Interviewer: The target is sporulation protein YqfC from a Clostridiales bacterium.

Target sequence: MNKKNDLKKDISDAFEIPKEIVLDMPFISLRGNNEAVVENYKGIIEYSSEKIRINTTIGILKFTGSKLAIKCIDLNNIIIIGCISQMEFL

Starting binder: MEELKKKVFAAFLTILQSFIGSDDPELSFAAGQLLVYFQNALQNDTELDEKKFREIISDLDEDDKDKMKELYEEIKEIYDAYLKEIKEN

This is the structural model for those sequences.
């Protein structure tokens, strides 16, 4: 079956996979140790003031610290604030 | 199926987003914990547990608890419809 939306996905997977894969990777930026922006997250595994674990296409991203909180969140982005002491890829 | 879960999660975000961004730190944090709880239930297709909800909001004052109870009812309606949809298909 080759409906319009299926065709768009199939073509994207076959011919533009490298570009789409790169765009699907998380972008993680830190501003000092007080703010982190995670773009292209897949979900939130754990959320506490000491530990936030985020699912991504490249694995679990873990923030450890104190007074951690989600400042903003939408379908593509999470902004974490607080005192970040450690960031790990698991 | 991922498309349907995205739509349901977007609805959860719409309901909770202004509370996550609230200047009240206790309300903001509880709303974020609720979002994570609802997201995890959605990812696992599991029933919502009212005890877990009440634990998350337990430290809020009564006005904020009442607001969260109203939001819980809205989210439960959406989520129960989602669970019914995936069981029928």
């Amino acid at each position: 079956m080759n409906k319009k939306n299926d065709l768009k996905k199939d073509i994207s997977d076959a011919f533009e996979i490298p570009k789409e894969i790169v765009l699907d990777m998380p972008f993680i930026s830190l501003r000092g140790n007080n703010e982190a922006v995670v773009e292209n997250y897949k979900g939130i595994i754990e959320y506490s003031s000491e530990k936030i674990r985020i699912n991504t296409t490249i694995g679990i991203l873990k923030f450890t610290g104190s007074k951690l909180a989600i400042k903003c969140i939408d379908l593509n982005n999470i902004i974490i604030i607080g005192c970040i002491s450690q960031m790990e890829f698991l | 199926m991922e498309e349907l879960k995205k739509k349901v999660f977007a609805a959860f975000l719409t309901i909770l987003q202004s509370f996550i961004g609230s200047d009240d730190p206790e309300l903001s944090f509880a709303a974020g914990q609720l979002l994570v709880y609802f997201q995890n239930a959605l990812q696992n297709d599991t029933e919502l547990d009212e005890k877990k909800f009440r634990e998350i909001i337990s430290d809020l004052d009564e006005d904020d608890k009442d607001k969260m109870k109203e939001l819980y009812e809205e989210i439960k309606e959406i989520y129960d419809a989602y669970l019914k949809e995936i069981k029928e298909n």

All structures and binding effects here are model predictions, not experimental findings.

S28A changes the binder's Ser28, which grazes the target's Ile70. What is the predicted verdict?

Designer: Detrimental. Ala28 makes no lasting contact, and binder Gln17 loses its hydrogen bond to the backbone of target Ile73, which may explain the cost.

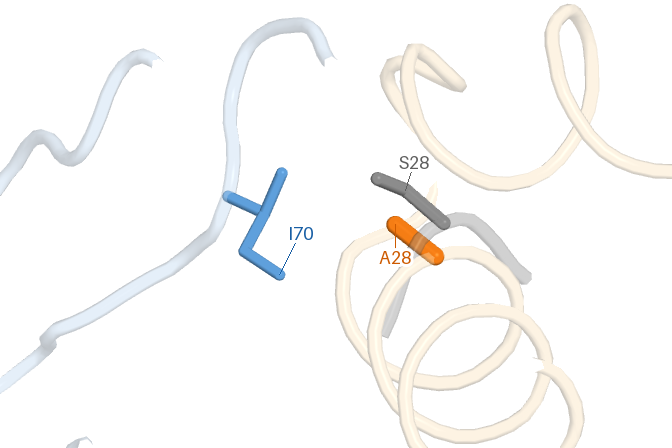
S28A near target Ile70, with the old side chain gray, the new one orange and target residues blue. These views use one predicted model apiece and draw its polar contacts as dashes; the text goes by what most predictions agree on, which may be fewer bonds.

Interviewer: F9Y changes Phe9, which rests on target Leu75 from the binder's first helix. Is a tighter hold predicted?

Designer: Seemingly yes, and this becomes the working design. Tyr9 keeps Leu75 while touching and hydrogen-bonding to target Tyr41. The added hydroxyl probably outweighs a few contacts lost along the second helix.

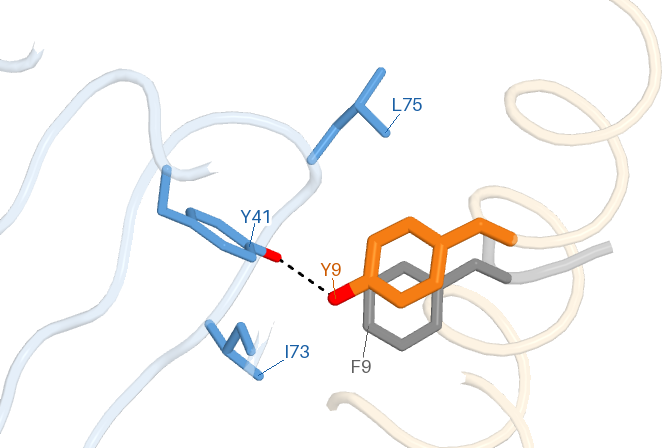
F9Y with target Tyr41, Ile73 and Leu75.

Interviewer: V36A trims Val36, which meets target Ile44 from that second helix. Does it outperform the working design?

Designer: No, it is predicted to underperform. Ala36 touches target Ile44 and Ile45, but the binder moves and its Gln39 loses a hydrogen bond to the Ile44 backbone, a possible cause.

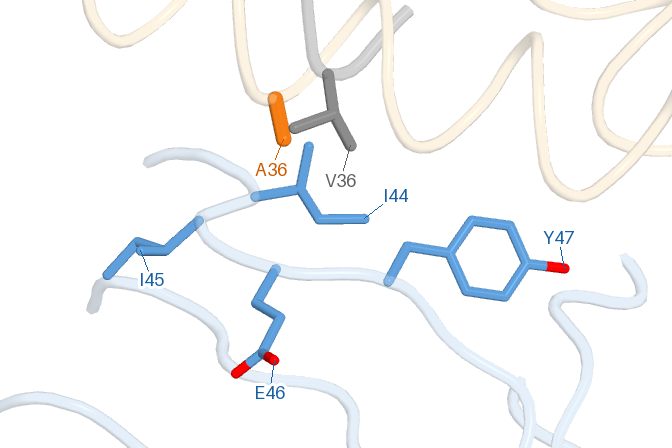
V36A with target Ile44 through Tyr47.

Interviewer: Binder Leu13 nestles against target Ile73, Asp74 and Leu75. Is L13F expected to bind more tightly?

Designer: No, far less tightly, and no reliable arrangement emerges. A rigid ring may not fit where branched leucine does.

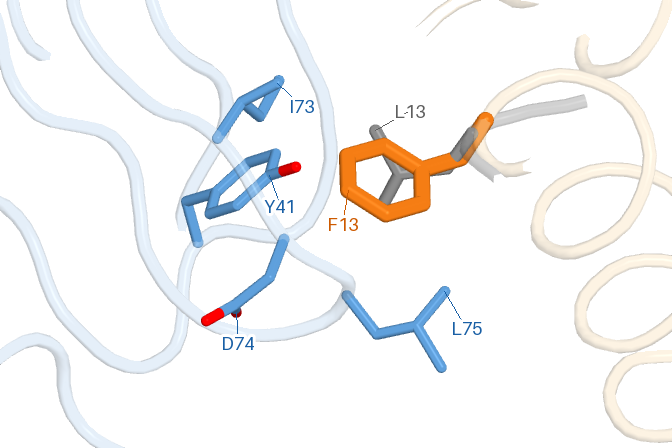
L13F with target Tyr41 and Ile73 through Leu75.

Interviewer: Binder Gln39 touches target Gly43 and hydrogen-bonds to the backbone of target Ile44. How does Q39N affect predicted binding?

Designer: Positively, so it joins the working design. Asn39 keeps the bond with a shorter side chain, perhaps drawing the helix closer. As the binder resettles, its Glu2 forms a salt bridge with target Lys42, its Tyr9 reaches Gly43 and its Leu35 meets Ile44.

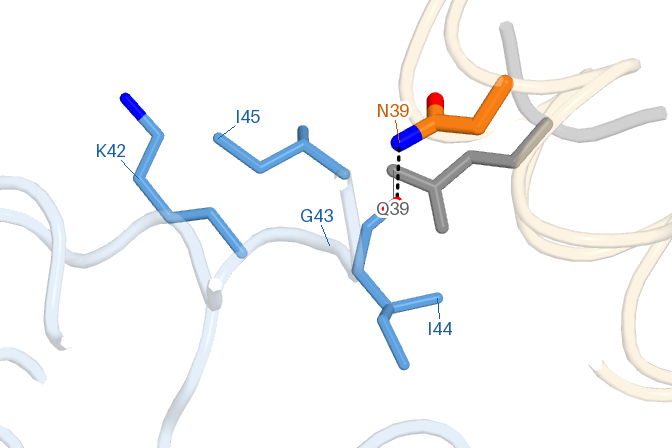
Q39N with target Lys42 through Ile45.

Interviewer: E2Y replaces that Glu2, the partner of target Lys42. Does the modelled binder attach better?

Designer: No, about as before. Tyr2 finds no stable partner, so the salt bridge seems dispensable. The working design keeps Glu2.

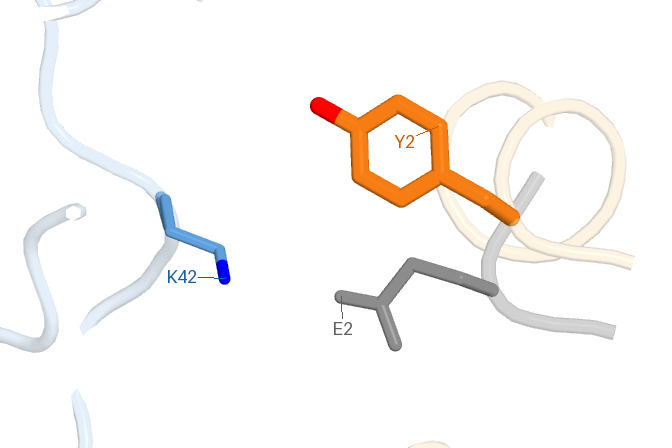
E2Y near target Lys42.

Interviewer: Binder Phe29 lies against target Tyr47 and Ser48. What is the computed verdict on F29R?

Designer: Detrimental. Arg29 only brushes Tyr47. A flexible, charged chain is probably a poor substitute for a flat ring here.

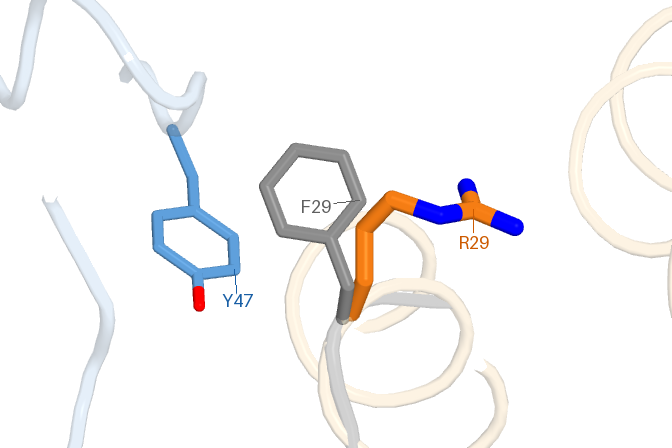
F29R near target Tyr47, with the old binder laid onto the new pose.

Interviewer: Binder Ile20 touches target Ile70 and Ile73. Does I20F tighten the predicted grip?

Designer: Seemingly not; it loosens. Phe20 touches both isoleucines too, so the contacts don't explain the loss.

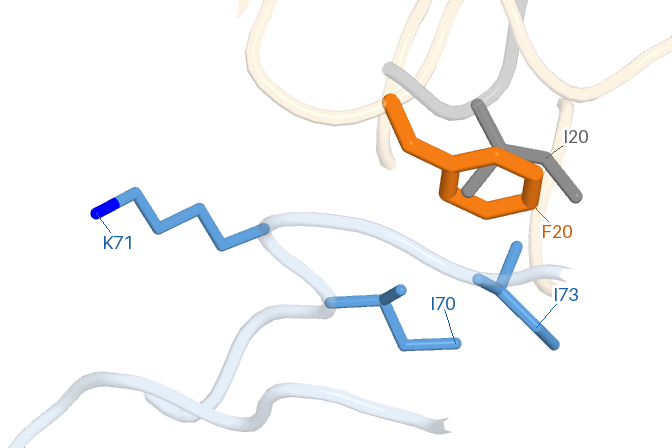
I20F with target Ile70, Lys71 and Ile73.

Interviewer: L13H returns to the binder leucine beside target Ile73, Asp74 and Leu75. Does it beat the working design?

Designer: No, its predicted binding is far poorer, and its placement is uncertain. Histidine is both rigid and polar, likely a bad match for this largely greasy patch.

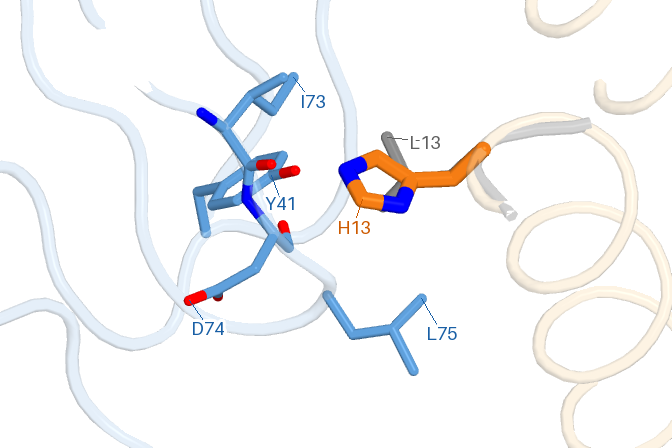
L13H with target Tyr41 and Ile73 through Leu75.

Interviewer: L13Y+I20M changes that leucine along with binder Ile20, the neighbor of target Ile70 and Ile73. Is tighter binding expected?

Designer: No, much weaker. In the repositioned binder, Tyr13 hydrogen-bonds to the Ile73 backbone but loses Leu75, Met20 loses Ile70, and Gln17 gives up its own bond to Ile73. Neither mutation is isolated, though the result fits the other rings at position 13.

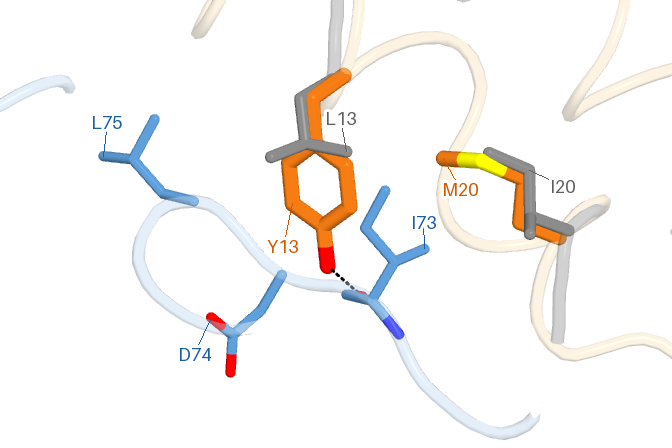
L13Y+I20M with target Ile73 through Leu75, the old binder laid onto the new pose.

Interviewer: Binder Leu35 touches target Ile44, and binder Val36 now spans target Ile44 through Tyr47. What does L35K+V36P do to modelled binding?

Designer: It harms it greatly, leaving no trustworthy complex. Lysine puts charge beside a hydrophobic residue and proline disrupts helices, so either could be responsible.

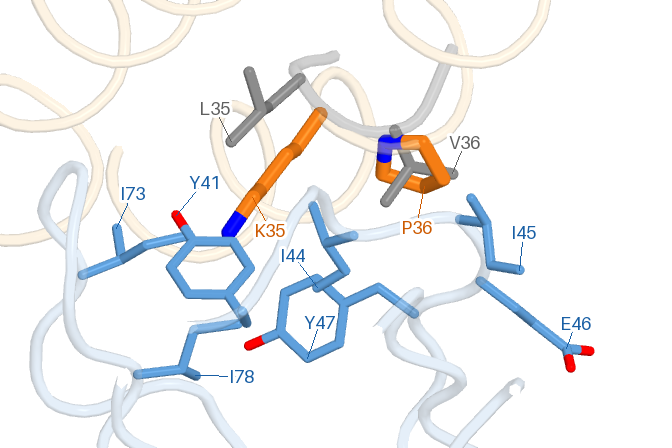
L35K+V36P laid onto the earlier pose, with target Tyr41, Ile44 through Tyr47, Ile73 and Ile78.

Interviewer: I15V+A substitution at 36, written I15V+V36A, changes binder Ile15, which has no regular target partner, and that same Val36. Is better attachment predicted?

Designer: No, about the same, so neither is kept. Val15 reaches target Phe15, while Ala36 retains Ile44 through Glu46 but loses Tyr47. The binder moves, and its Lys6 bonds to the backbones of target Tyr41 and Leu75. Gains and losses may cancel.

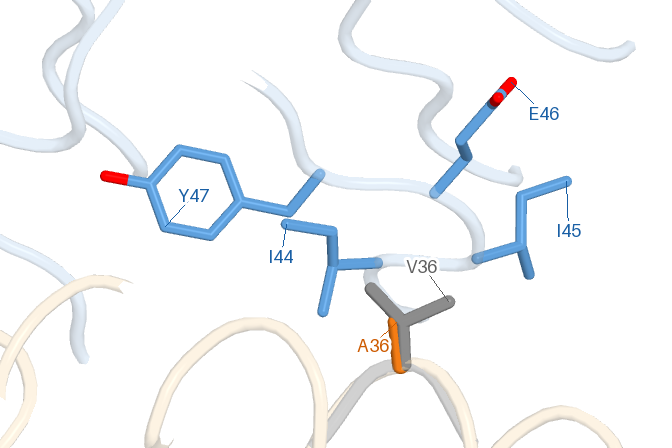
V36A with target Ile44 through Tyr47, the old binder laid onto the new pose.

Interviewer: Binder Ala10 sits against target Leu75. What is the predicted verdict on A10L?

Designer: Strongly detrimental. Despite its size, Leu10 scarcely reaches Leu75. The displaced binder also loses its Glu2 salt bridge and Tyr9's contact with target Gly43. There is probably room for only a small residue.

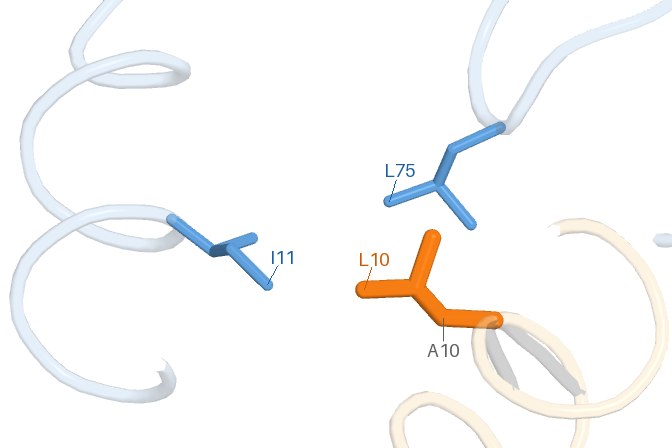
A10L with target Ile11 and Leu75, the old binder laid onto the new pose.

Interviewer: L13G+N40Q removes the leucine side chain facing target Ile73 through Leu75 and lengthens binder Asn40, which hydrogen-bonds to the backbone of target Ile45. Does the modelled hold tighten?

Designer: Seemingly not; it loosens. Gly13 only skims Ile73, Gln40 loses its partner, and the shifted binder drops Tyr9's hydrogen bond to target Tyr41. Lost leucine packing is a plausible cause, but the two mutations can't be separated.

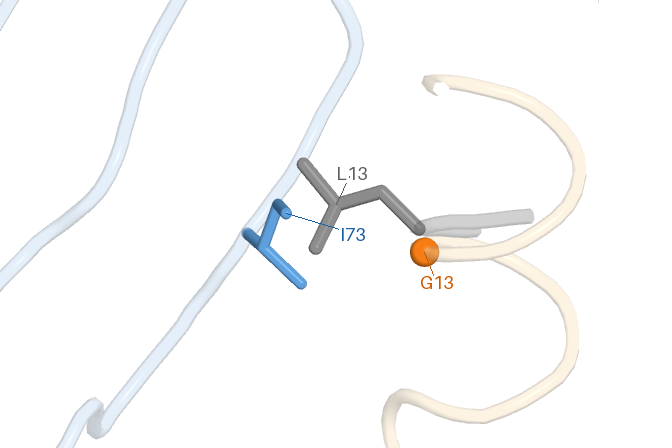
L13G near target Ile73, with the old binder laid onto the new pose.

Interviewer: G32V+V36A enlarges binder Gly32, which grazes target Tyr47, and trims Val36, which covers target Ile44 through Tyr47. Does it outperform the working design?

Designer: Yes, it is predicted to, and both mutations carry forward. Val32 presses against Tyr47 while Ala36 keeps Ile44 through Glu46. The binder resettles, its Glu3 pairing with target Lys8 and its Leu4 meeting target Leu7 and Lys8. Moving bulk one helical turn may improve the fit, but G32V is untested alone.

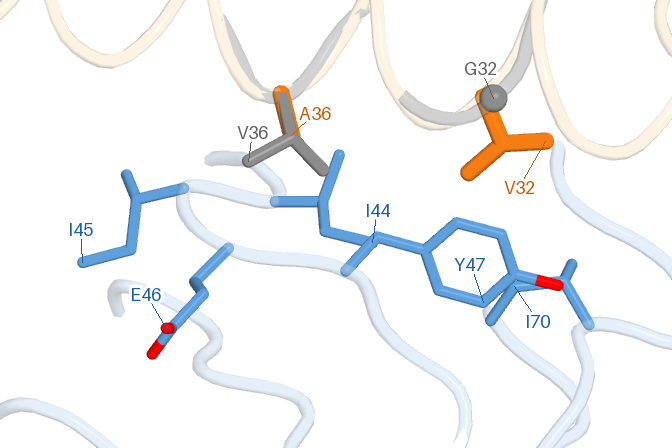
G32V+V36A with target Ile44 through Tyr47 and Ile70, the old binder laid onto the new pose.

Interviewer: Binder Tyr9 now touches target Tyr41 and Gly43, and hydrogen-bonds to Tyr41 and the Ile44 backbone. Is Y9W expected to bind more tightly?

Designer: No, far less tightly, with no dependable placement. Tryptophan lacks the hydroxyl and is probably too broad for this site.

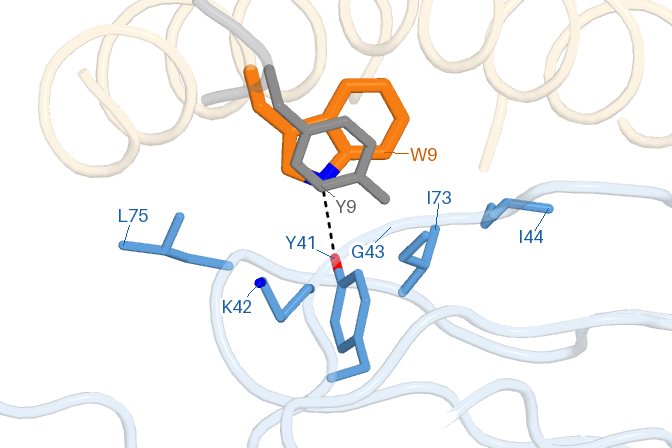
Y9W with target Tyr41 through Ile44, Ile73 and Leu75.

Interviewer: Binder Lys6 touches target Ile21, Leu23 and Leu75 and bonds to the backbones of Tyr41, Lys42 and Leu75. Binder Gln17 bonds to the backbone of target Ile73. How does K6R+Q17V affect predicted binding?

Designer: Negatively. Arg6 keeps the backbone bonds and adds one to target Asn76, but loses Ile21. Val17 has no polar group to replace glutamine's bond, and binder Glu3 and Leu4 lose their contacts. Either mutation could contribute.

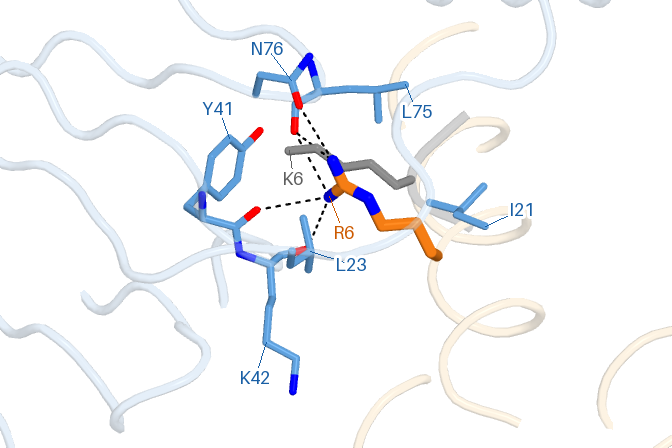
K6R with target Ile21, Leu23, Tyr41, Lys42, Leu75 and Asn76.

Interviewer: F29H changes the binder ring against target Tyr47 and Ser48. Does the modelled binder attach better?

Designer: No, about as before, so Phe29 stays. His29 loses Ser48 but still lies against Tyr47 and adds a hydrogen bond to it. Given the arginine result, a ring seems to be what matters.

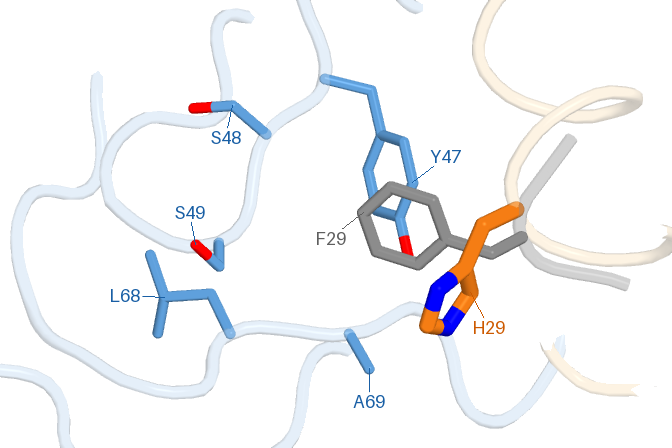
F29H with target Tyr47 through Ser49, Leu68 and Ala69.

Interviewer: Binder Asn40 now makes only glancing contact with target Ile45. What is the computed verdict on N40F?

Designer: Neutral, and it isn't kept. Phe40 engages Ile45 just as lightly, suggesting this position is peripheral.

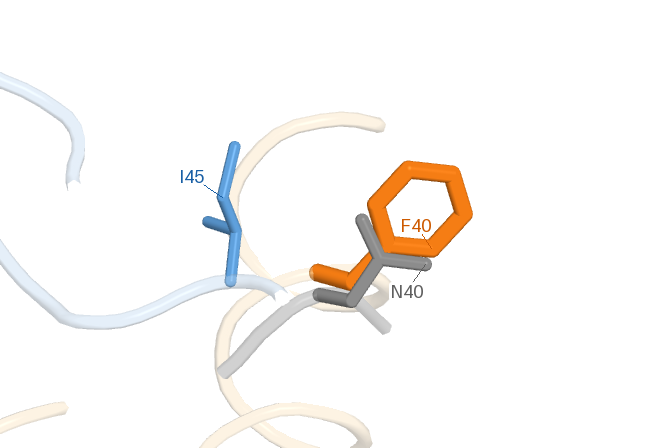
N40F near target Ile45.

Interviewer: Which design is best overall?

Designer: The one carrying F9Y+G32V+V36A+Q39N. It is predicted to bind far better than the start, with a confidently modelled interface.

Final binder: MEELKKKVYAAFLTILQSFIGSDDPELSFAAVQLLAYFNNALQNDTELDEKKFREIISDLDEDDKDKMKELYEEIKEIYDAYLKEIKEN

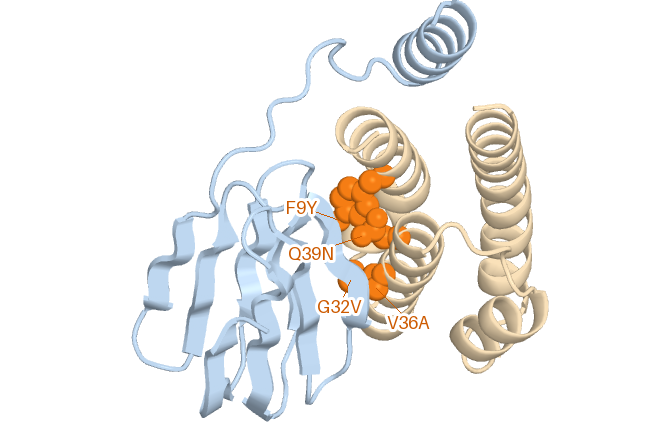
The final complex, with the target pale blue, the binder pale orange and changed side chains as orange spheres.

Interviewer: What does this target want from a binder?

Designer: On the binder's first helix, the predictions favor tyrosine at 9 to bond with target Tyr41, a small residue at 10 against Leu75, and leucine at 13 beside Asp74 and Leu75. Isoleucine suits 20, against target Ile73. Lys6 and Gln17 bond to the target's backbone and appear worth keeping.

On the second helix, they favor a ring at 29 and valine at 32 against target Tyr47, paired with alanine at 36. Binder Leu35 covers target Ile44, and a short amide at 39 bonds to its backbone. Binder positions 2 and 40 look tolerant.

They argue against rings at 13, extra bulk at 10, tryptophan at 9, phenylalanine at 20, arginine at 29, alanine at 28 or at 36 by itself, and lysine at 35 combined with proline at 36.